# Fitting a nanobody to a TrmB-family protein

The surface this nanobody covers is built from helices and an adjoining loop, with leucine and isoleucine side chains set among polar and charged groups. It belongs to a transcription regulator TrmB N-terminal domain-containing protein from a marine sediment metagenome.

Target sequence: MNNNSEKTMLSEKELKASNALKRLGIPKMENIILLCLFEKEGLTAREIERTADLRQPEVSQSVNALKRKGWIKASSIRKDGKGRPYDRFHLAKSIEEIRADIKGMVQKEIETEKQDMNALYDMLGIET

Starting nanobody: EVQLVESGGGLVQAGGSLRLSCVASGIILDSIVLAWYRQPPGNERDWVATIIEFYLLYADSVKGRFTVSRDNAKNTLYLQMNSLEPEDTATYYCWDGKRDIWGQGTLVTVSS

A model of the two together, with the target as the first chain:
């Protein structure tokens, strides 16, 4: 068995997906955090940081971006009243709805590319 | 009844290689987040590597020497360890992020 073939096949498909997400404005760190929350909701920033040894500023920045997209939300409650409150992160909508949002972003990007190509062809005098 | 079992540890000379395996039983290992940690003798447990879907993340101390991978057909997580150093001596644990469960560990001893 080729040592790289198994890894290359999975990596190639997944790398294409990662690059596509990046072009849509979902960088690696945001995707990592989203994937963590797809698997387990209610994670704290510390739990996310420990999962992949991520630093707090990177997690905070990415969480804020995901909140702005409307995909995650935070709750800041400590039930027993002891210690300082801390945020727990949840999906703000279903996984299916988030996937639908991403699909819509893909469709919008495809339409933009078509419009740019048409403008280029018109400028260059290329026939349709 | 759900278990993670690490294997492949042992005694190896510096510069050598080992491949650790973590086999799940009682479940299908379909977790998005899987990781390796290690505990050097007399020290705290340290993070080594994480696989999150297709992202591979490594501690700085092992980058370029260790490779994490998974084989879904064998229900197994792997850690390939190359260019081993005495500082890599530890008990190695796999962790399933979905279920928050650990294996019992496999001892790696790297002699100079």
């Amino acid at each position: 068995m080729n040592n790289n073939s198994e890894k290359t096949m999975l990596s190639e498909k997944e790398l294409k997906a990662s690059n596509a997400l990046k072009r849509l404005g979902i960088p690696k760190m945001e995707n990592i955090i989203l994937l963590c929350l797809f698997e387990k909701e209610g994670l704290t920033a510390r739990e996310i940081e420990r999962t992949a040894d991520l630093r707090q500023p990177e997690v905070s920045q990415s969480v804020n971006a995901l909140k702005r997209k409307g995909w995650i939300k935070a709750s800041s409650i400590r039930k027993d009243g002891k210690g300082r409150p801390y945020d727990r992160f949840h999906l703000a909508k279903s996984i299916e709805e988030i996937r639908a949002d991403i699909k819509g972003m893909v469709q919008k990007e495809i339409e933009t590319e078509k419009q740019d190509m048409n403008a280029l062809y018109d400028m260059l005098g290329i026939e349709t | 009844e759900v278990q993670l079992v690490e294997s492949g540890g042992g005694l190896v000379q510096a510069g050598g290689s080992l491949r650790l395996s973590c086999v799940a039983s009682g479940i299908i290992l379909d977790s998005i987040v899987l990781a390796w940690y290690r505990q050097p003798p007399g020290n705290e447990r340290d993070w080594v590597a994480t696989i999150i879907e297709f992202y591979l993340l490594y501690a700085d101390s092992v980058k370029g020497r260790f490779t994490v991978s998974r084989d879904n057909a064998k229900n197994t997580l792997y850690l390939q360890m190359n260019s081993l150093e005495p500082e890599d001596t530890a008990t190695y644990y796999c962790w399933d992020g979905k279920r928050d469960i650990w294996g019992q560990g496999t001892l790696v001893t790297v002699s100079s």

Residues are numbered sequentially along each chain, without an antibody scheme. At the start, the binder's CDR1 and CDR3 meet target E39, CDR2 lies across the helices, and the framework reaches the target's R50–D53 loop.

All structures and binding effects here are computed, not measured, and may be mistaken. Each variant is compared with its parent, the best design so far.

## 1. F54M and Y55F

Were the binder to carry F54M and Y55F, how would it fare? Likely far worse than the parent.

In the parent's CDR2, F54 rests against target E14 and S18. Binder Y55 hydrogen-bonds to target S18 and N31 and also touches K28, I32 and L35. The variant cannot be placed reliably. Losing the tyrosine hydroxyl may matter, but neither substitution is tested alone.

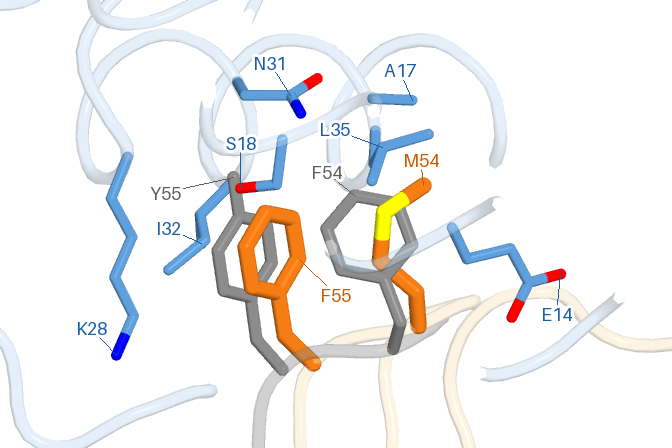
F54M and Y55F, with old side chains gray, new ones orange, and target residues including E14, S18 and N31 blue. These views use one predicted model apiece and draw its polar contacts as dashes; the discussion ignores those that don't recur across predictions.

## 2. Y55W

Does Y55W tend to improve or spoil binding? It is predicted to spoil it here.

Tryptophan is bulkier and lacks the hydroxyl that tyrosine can offer target S18 and N31. No dependable pose emerges, so the cause is uncertain, and the starting design remains the parent.

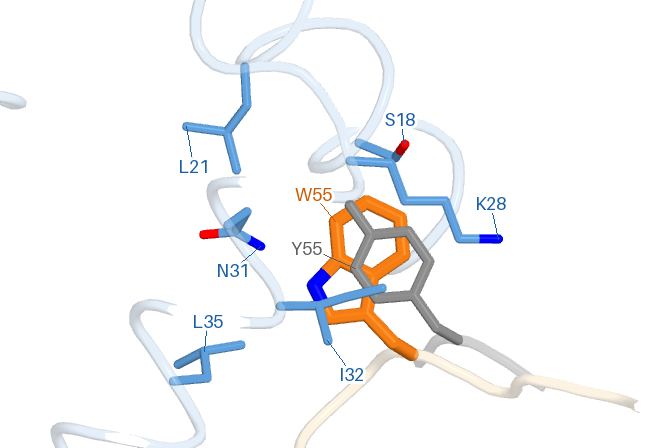
Y55W among target S18, K28, N31, I32 and L35.

## 3. V33T and F54W

Is the V33T and F54W variant expected to keep, gain or lose binding? It is likely to gain binding.

In CDR1, T33 retains valine's backbone hydrogen bond to target E39 and its contact with target T51. It also adds a hydrogen bond to E39, whose carboxylate suits a hydroxyl. Binder W54 lies against target L10 and E14, where phenylalanine meets E14 and S18. Either substitution could be responsible, and both carry forward.

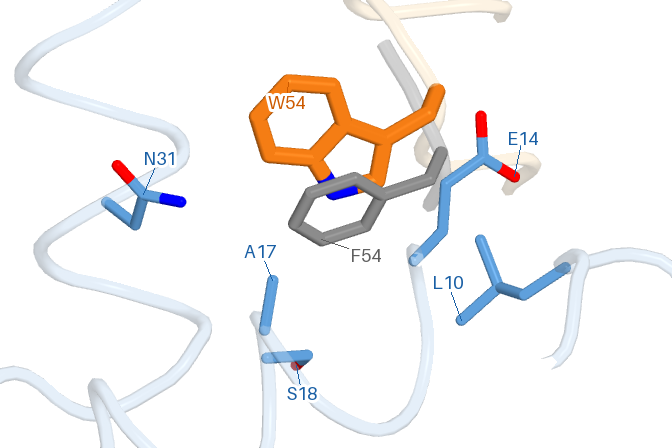
F54W beside target L10, E14 and S18.

## 4. Y55W

How would Y55W fare in this new parent? Likely on par with it.

The indole keeps contact with target K28, N31 and I32 but gives up L35 and the hydrogen bond to N31. Binder E53 now meets target L35, perhaps compensating. The parent keeps Y55.

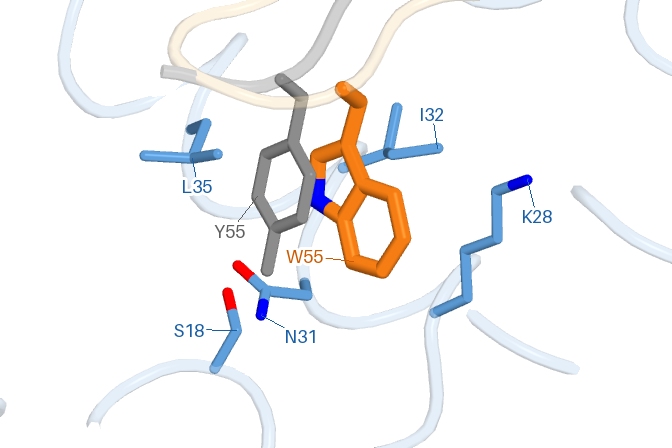
Y55W with target K28, N31, I32 and L35.

## 5. T33F

Should T33F improve or spoil binding? It is predicted to spoil it badly.

Binder T33 sits against target T51 while bonding to target E39. Phenylalanine has no hydroxyl and is probably too large for this spot, although there is no trustworthy structure to show it.

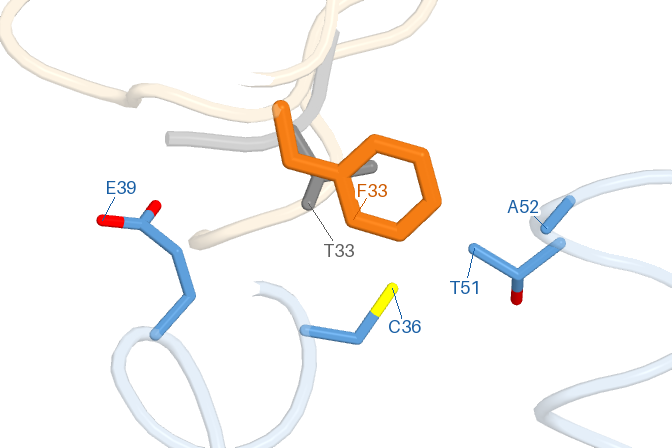
T33F near target C36, E39 and T51.

## 6. W54A

Would the W54A variant keep, gain or lose binding? It is likely to lose binding.

The binder shifts, and residue 54 touches target E14 and L15 instead of L10 and E14. A methyl group presumably cannot cover this surface as an aromatic ring does.

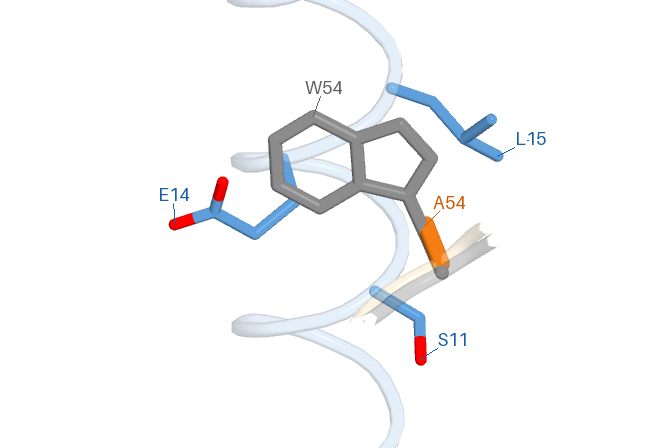
W54A near target E14 and L15, with the old binder laid onto the new pose.

## 7. K98L

Were the binder to carry K98L, how would it compare? Likely worse than the parent.

Both side chains at this CDR3 position touch target E39, so the contacts do not explain the difference. A plausible reason is that leucine forfeits lysine's attraction to the negative charge.

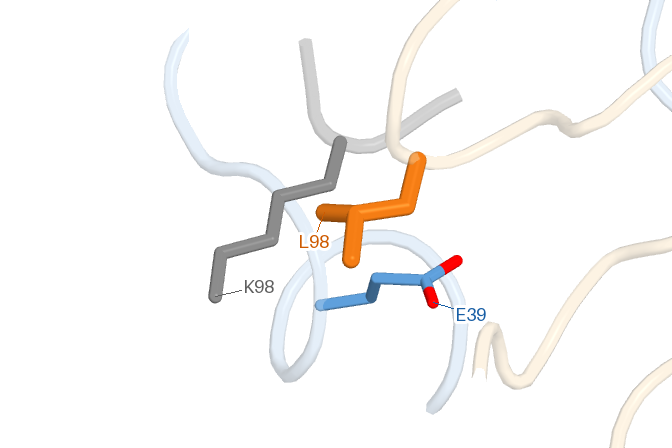
K98L beside target E39.

## 8. S31R

Does S31R tend to help or harm binding? It is expected to harm it greatly.

S31 in CDR1 only grazes target E39. Arginine might seem a natural partner for that glutamate, yet the variant finds no convincing placement. Serine's slight contact leaves so large a loss unexplained.

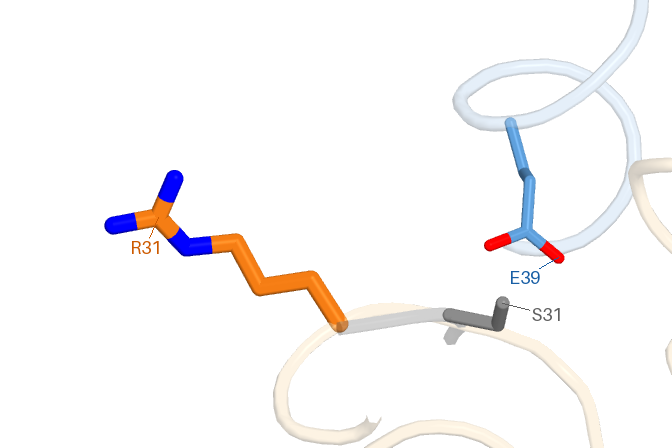
S31R near target E39, with the variant laid onto the parent's pose.

## 9. E53D

Is the E53D variant expected to keep, gain or lose binding? A gain is likely.

This CDR2 substitution keeps the charge and shortens the side chain by a carbon. Glutamate only brushes target L35, whereas aspartate settles against it, and binder W54 gains contact with target L21. The shorter residue may let the loop sit more snugly. E53D carries forward.

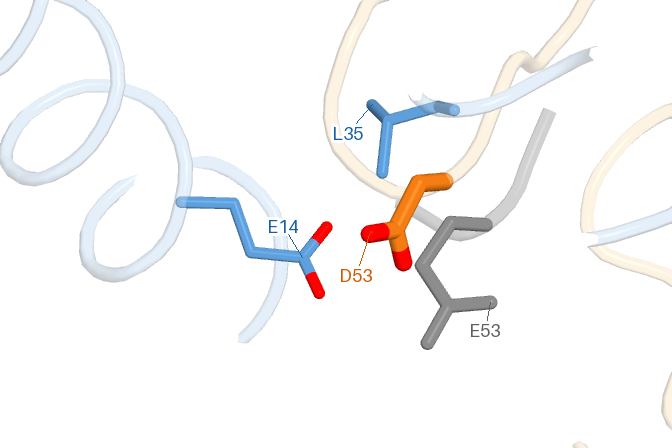
E53D with target E14 and L35.

## 10. T50W

How would a binder carrying T50W fare? Likely far worse than the parent.

T50 in CDR2 hydrogen-bonds to the backbone of target T51 and nestles against both T51 and A52. So close an approach probably leaves no room for an indole, though the variant's pose is uncertain.

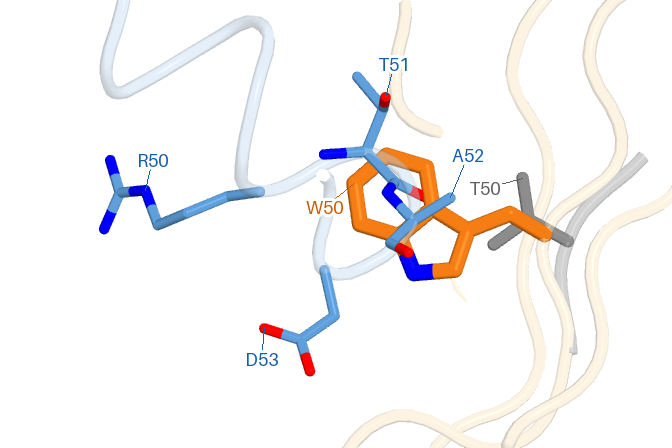
T50W by target R50–D53, with the variant laid onto the parent's pose.

## 11. T33I

Would T33I improve or spoil binding? It is predicted to spoil it severely.

Isoleucine touches target C36, E39 and T51 and retains the backbone bond to E39, but the side-chain hydrogen bond disappears. Binder T50 also loses target A52, and binder I52 loses target C36. This suggests that the extra bulk disturbs its neighbours while failing to replace the hydroxyl.

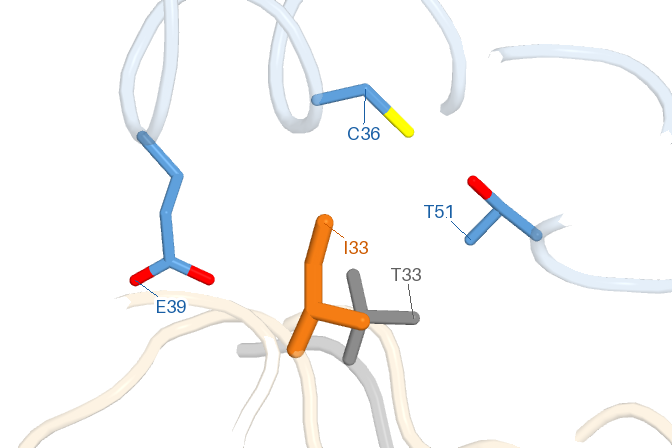
T33I among target C36, E39 and T51.

## 12. I52Q

Should the I52Q variant keep, gain or lose binding? It is likely to lose a great deal.

I52 in CDR2 leans on target L35 and C36. The variant has no reliable pose, but a polar amide would presumably be a poor match for this nonpolar patch.

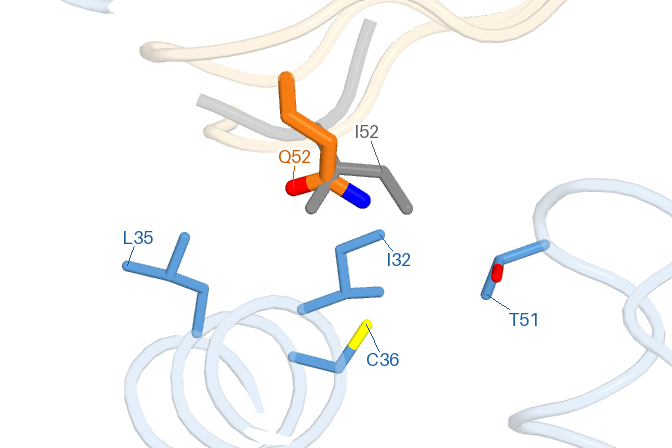
I52Q near target L35 and C36, with the variant laid onto the parent's pose.

## 13. L57V

Were the binder to carry L57V, how would it fare? Likely worse than the parent.

L57 in CDR2 spans target I32 and A52, while valine only skims A52. The binder moves, and its T50 also loses target A52. Valine is similarly hydrophobic but seems too short.

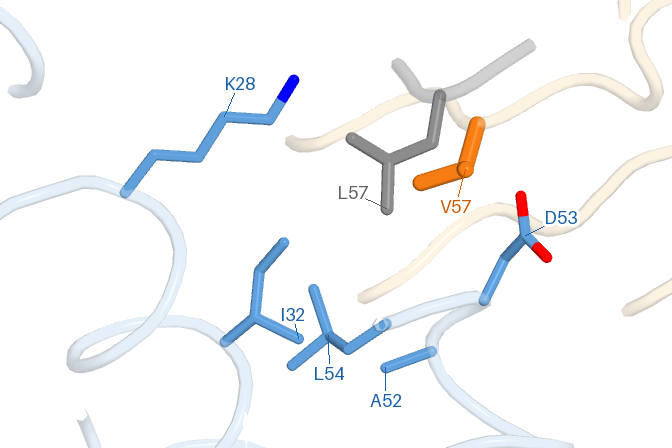
L57V with target I32 and A52.

## 14. Y55M

Does Y55M tend to improve or spoil binding? It is expected to spoil it badly.

Methionine still reaches target K28, I32 and L35, but loses both the contact and the hydrogen bond with N31. The pose changes, and binder T50 parts from target A52. A flexible, nonpolar chain apparently cannot replace a ring bearing a hydrogen-bond donor.

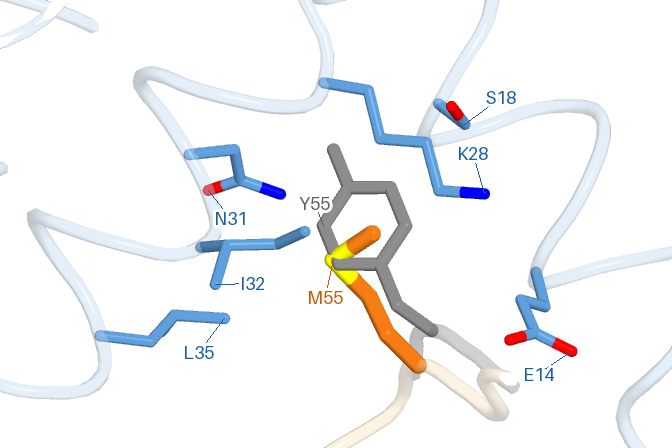
Y55M among target K28, N31, I32 and L35.

## 15. Y55I and L57Y

Is the Y55I and L57Y variant expected to keep, gain or lose binding? A large loss is likely.

Y55I removes the ring and the group that bonds to target N31, while L57Y adds bulk where leucine meets target I32 and A52. No clear binding mode results, and the two effects cannot be separated.

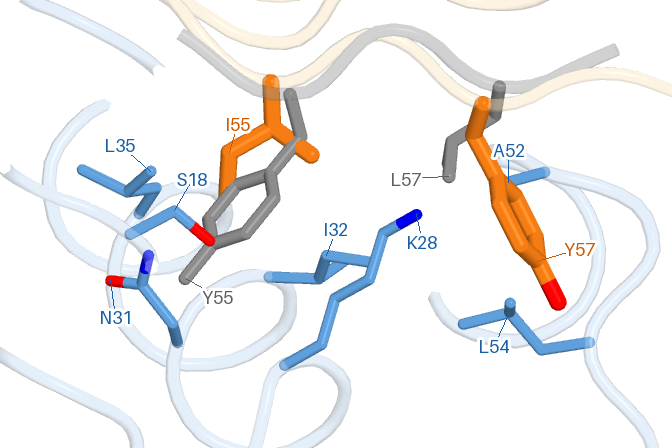
Y55I and L57Y near target N31, I32, L35 and A52.

## 16. Y55W

How would Y55W fare in a parent carrying V33T, E53D and F54W? Likely better than that parent.

W55 hydrogen-bonds to target N31, keeps K28 and I32, and trades L35 for L10 and S18. Elsewhere, framework R19 forms a salt bridge with target E6, binder W54 makes a backbone hydrogen bond to target K7, and binder I32 meets target L35. Binder T50, I52 and W54 lose target A52, C36 and L21, respectively.

This parent differs from that of variant 4 only by E53D, so the aspartate may help the loop accommodate the larger ring. Y55W carries forward.

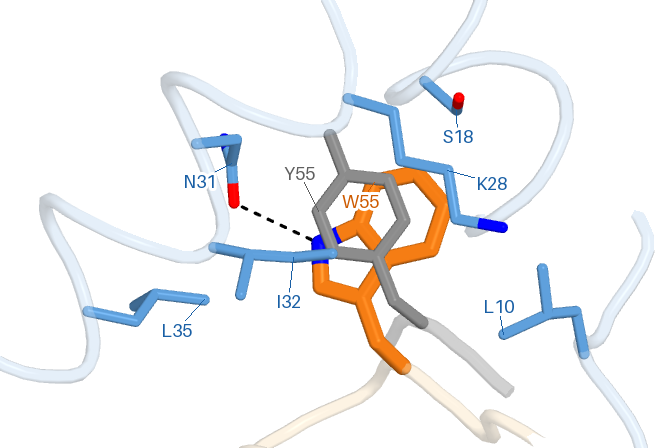
Y55W among target L10, S18, K28, N31 and I32.

## 17. S31Y and D53E

Would S31Y with D53E improve or spoil binding? The pair is predicted to spoil it severely.

S31Y puts a large ring where serine hardly reaches target E39, and D53E restores the longer acid beside target L35. The variant cannot be positioned with confidence, and either substitution or both could be responsible.

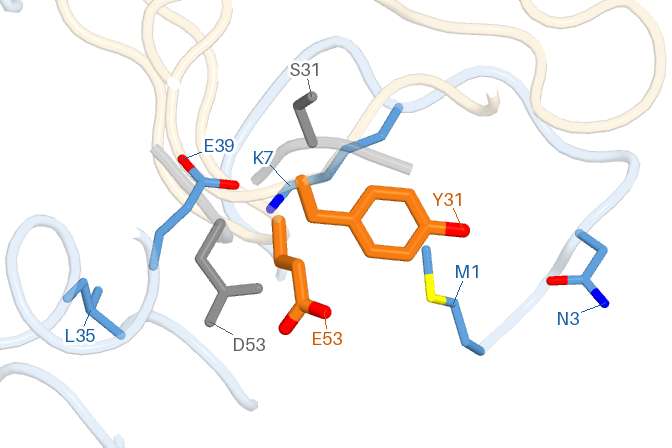
S31Y and D53E near target L35 and E39, with the variant laid onto the parent's pose.

## The resulting design

Variant 16 is the best overall, combining V33T, E53D, F54W and Y55W. It is predicted to bind far better than the start, with moderate confidence in its modelled interface.

Final sequence: EVQLVESGGGLVQAGGSLRLSCVASGIILDSITLAWYRQPPGNERDWVATIIDWWLLYADSVKGRFTVSRDNAKNTLYLQMNSLEPEDTATYYCWDGKRDIWGQGTLVTVSS

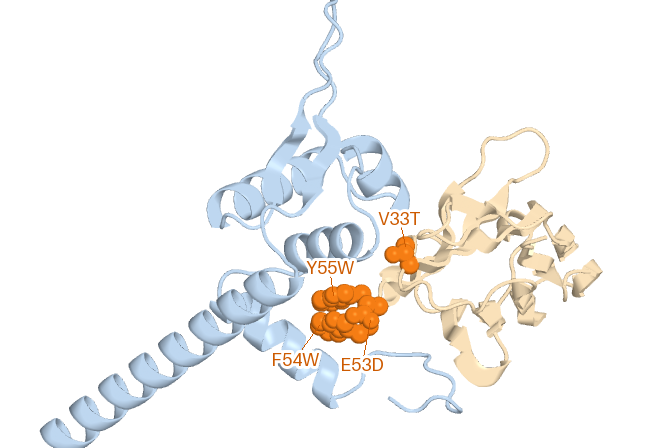
The final complex, with the target pale blue, the binder pale orange, and side chains that differ from the start as orange spheres.

## What this target wants

Around target E39, the predictions favor a small hydroxyl-bearing threonine at binder position 33 and a positive lysine at 98. Against the target's R50–D53 loop, they favor the binder's compact T50, with framework Y37 and W47 also making contact.

Across the helices, they favor a CDR2 with hydrophobic I52 and short, acidic D53 against target L35, and with L57 long enough to span target I32 and A52. Large aromatics are preferred at binder positions 54 and 55, the latter able to hydrogen-bond to target N31. Tryptophan at 55 comes out ahead only once the other retained substitutions are present, so a rejected substitution can merit retesting when its neighbours change.

In the binder, the predictions disfavor bulk at 31, 33 and 50, a polar amide at 52, smaller side chains at 54 and 57, a nonaromatic residue at 55, and loss of the charge at 98.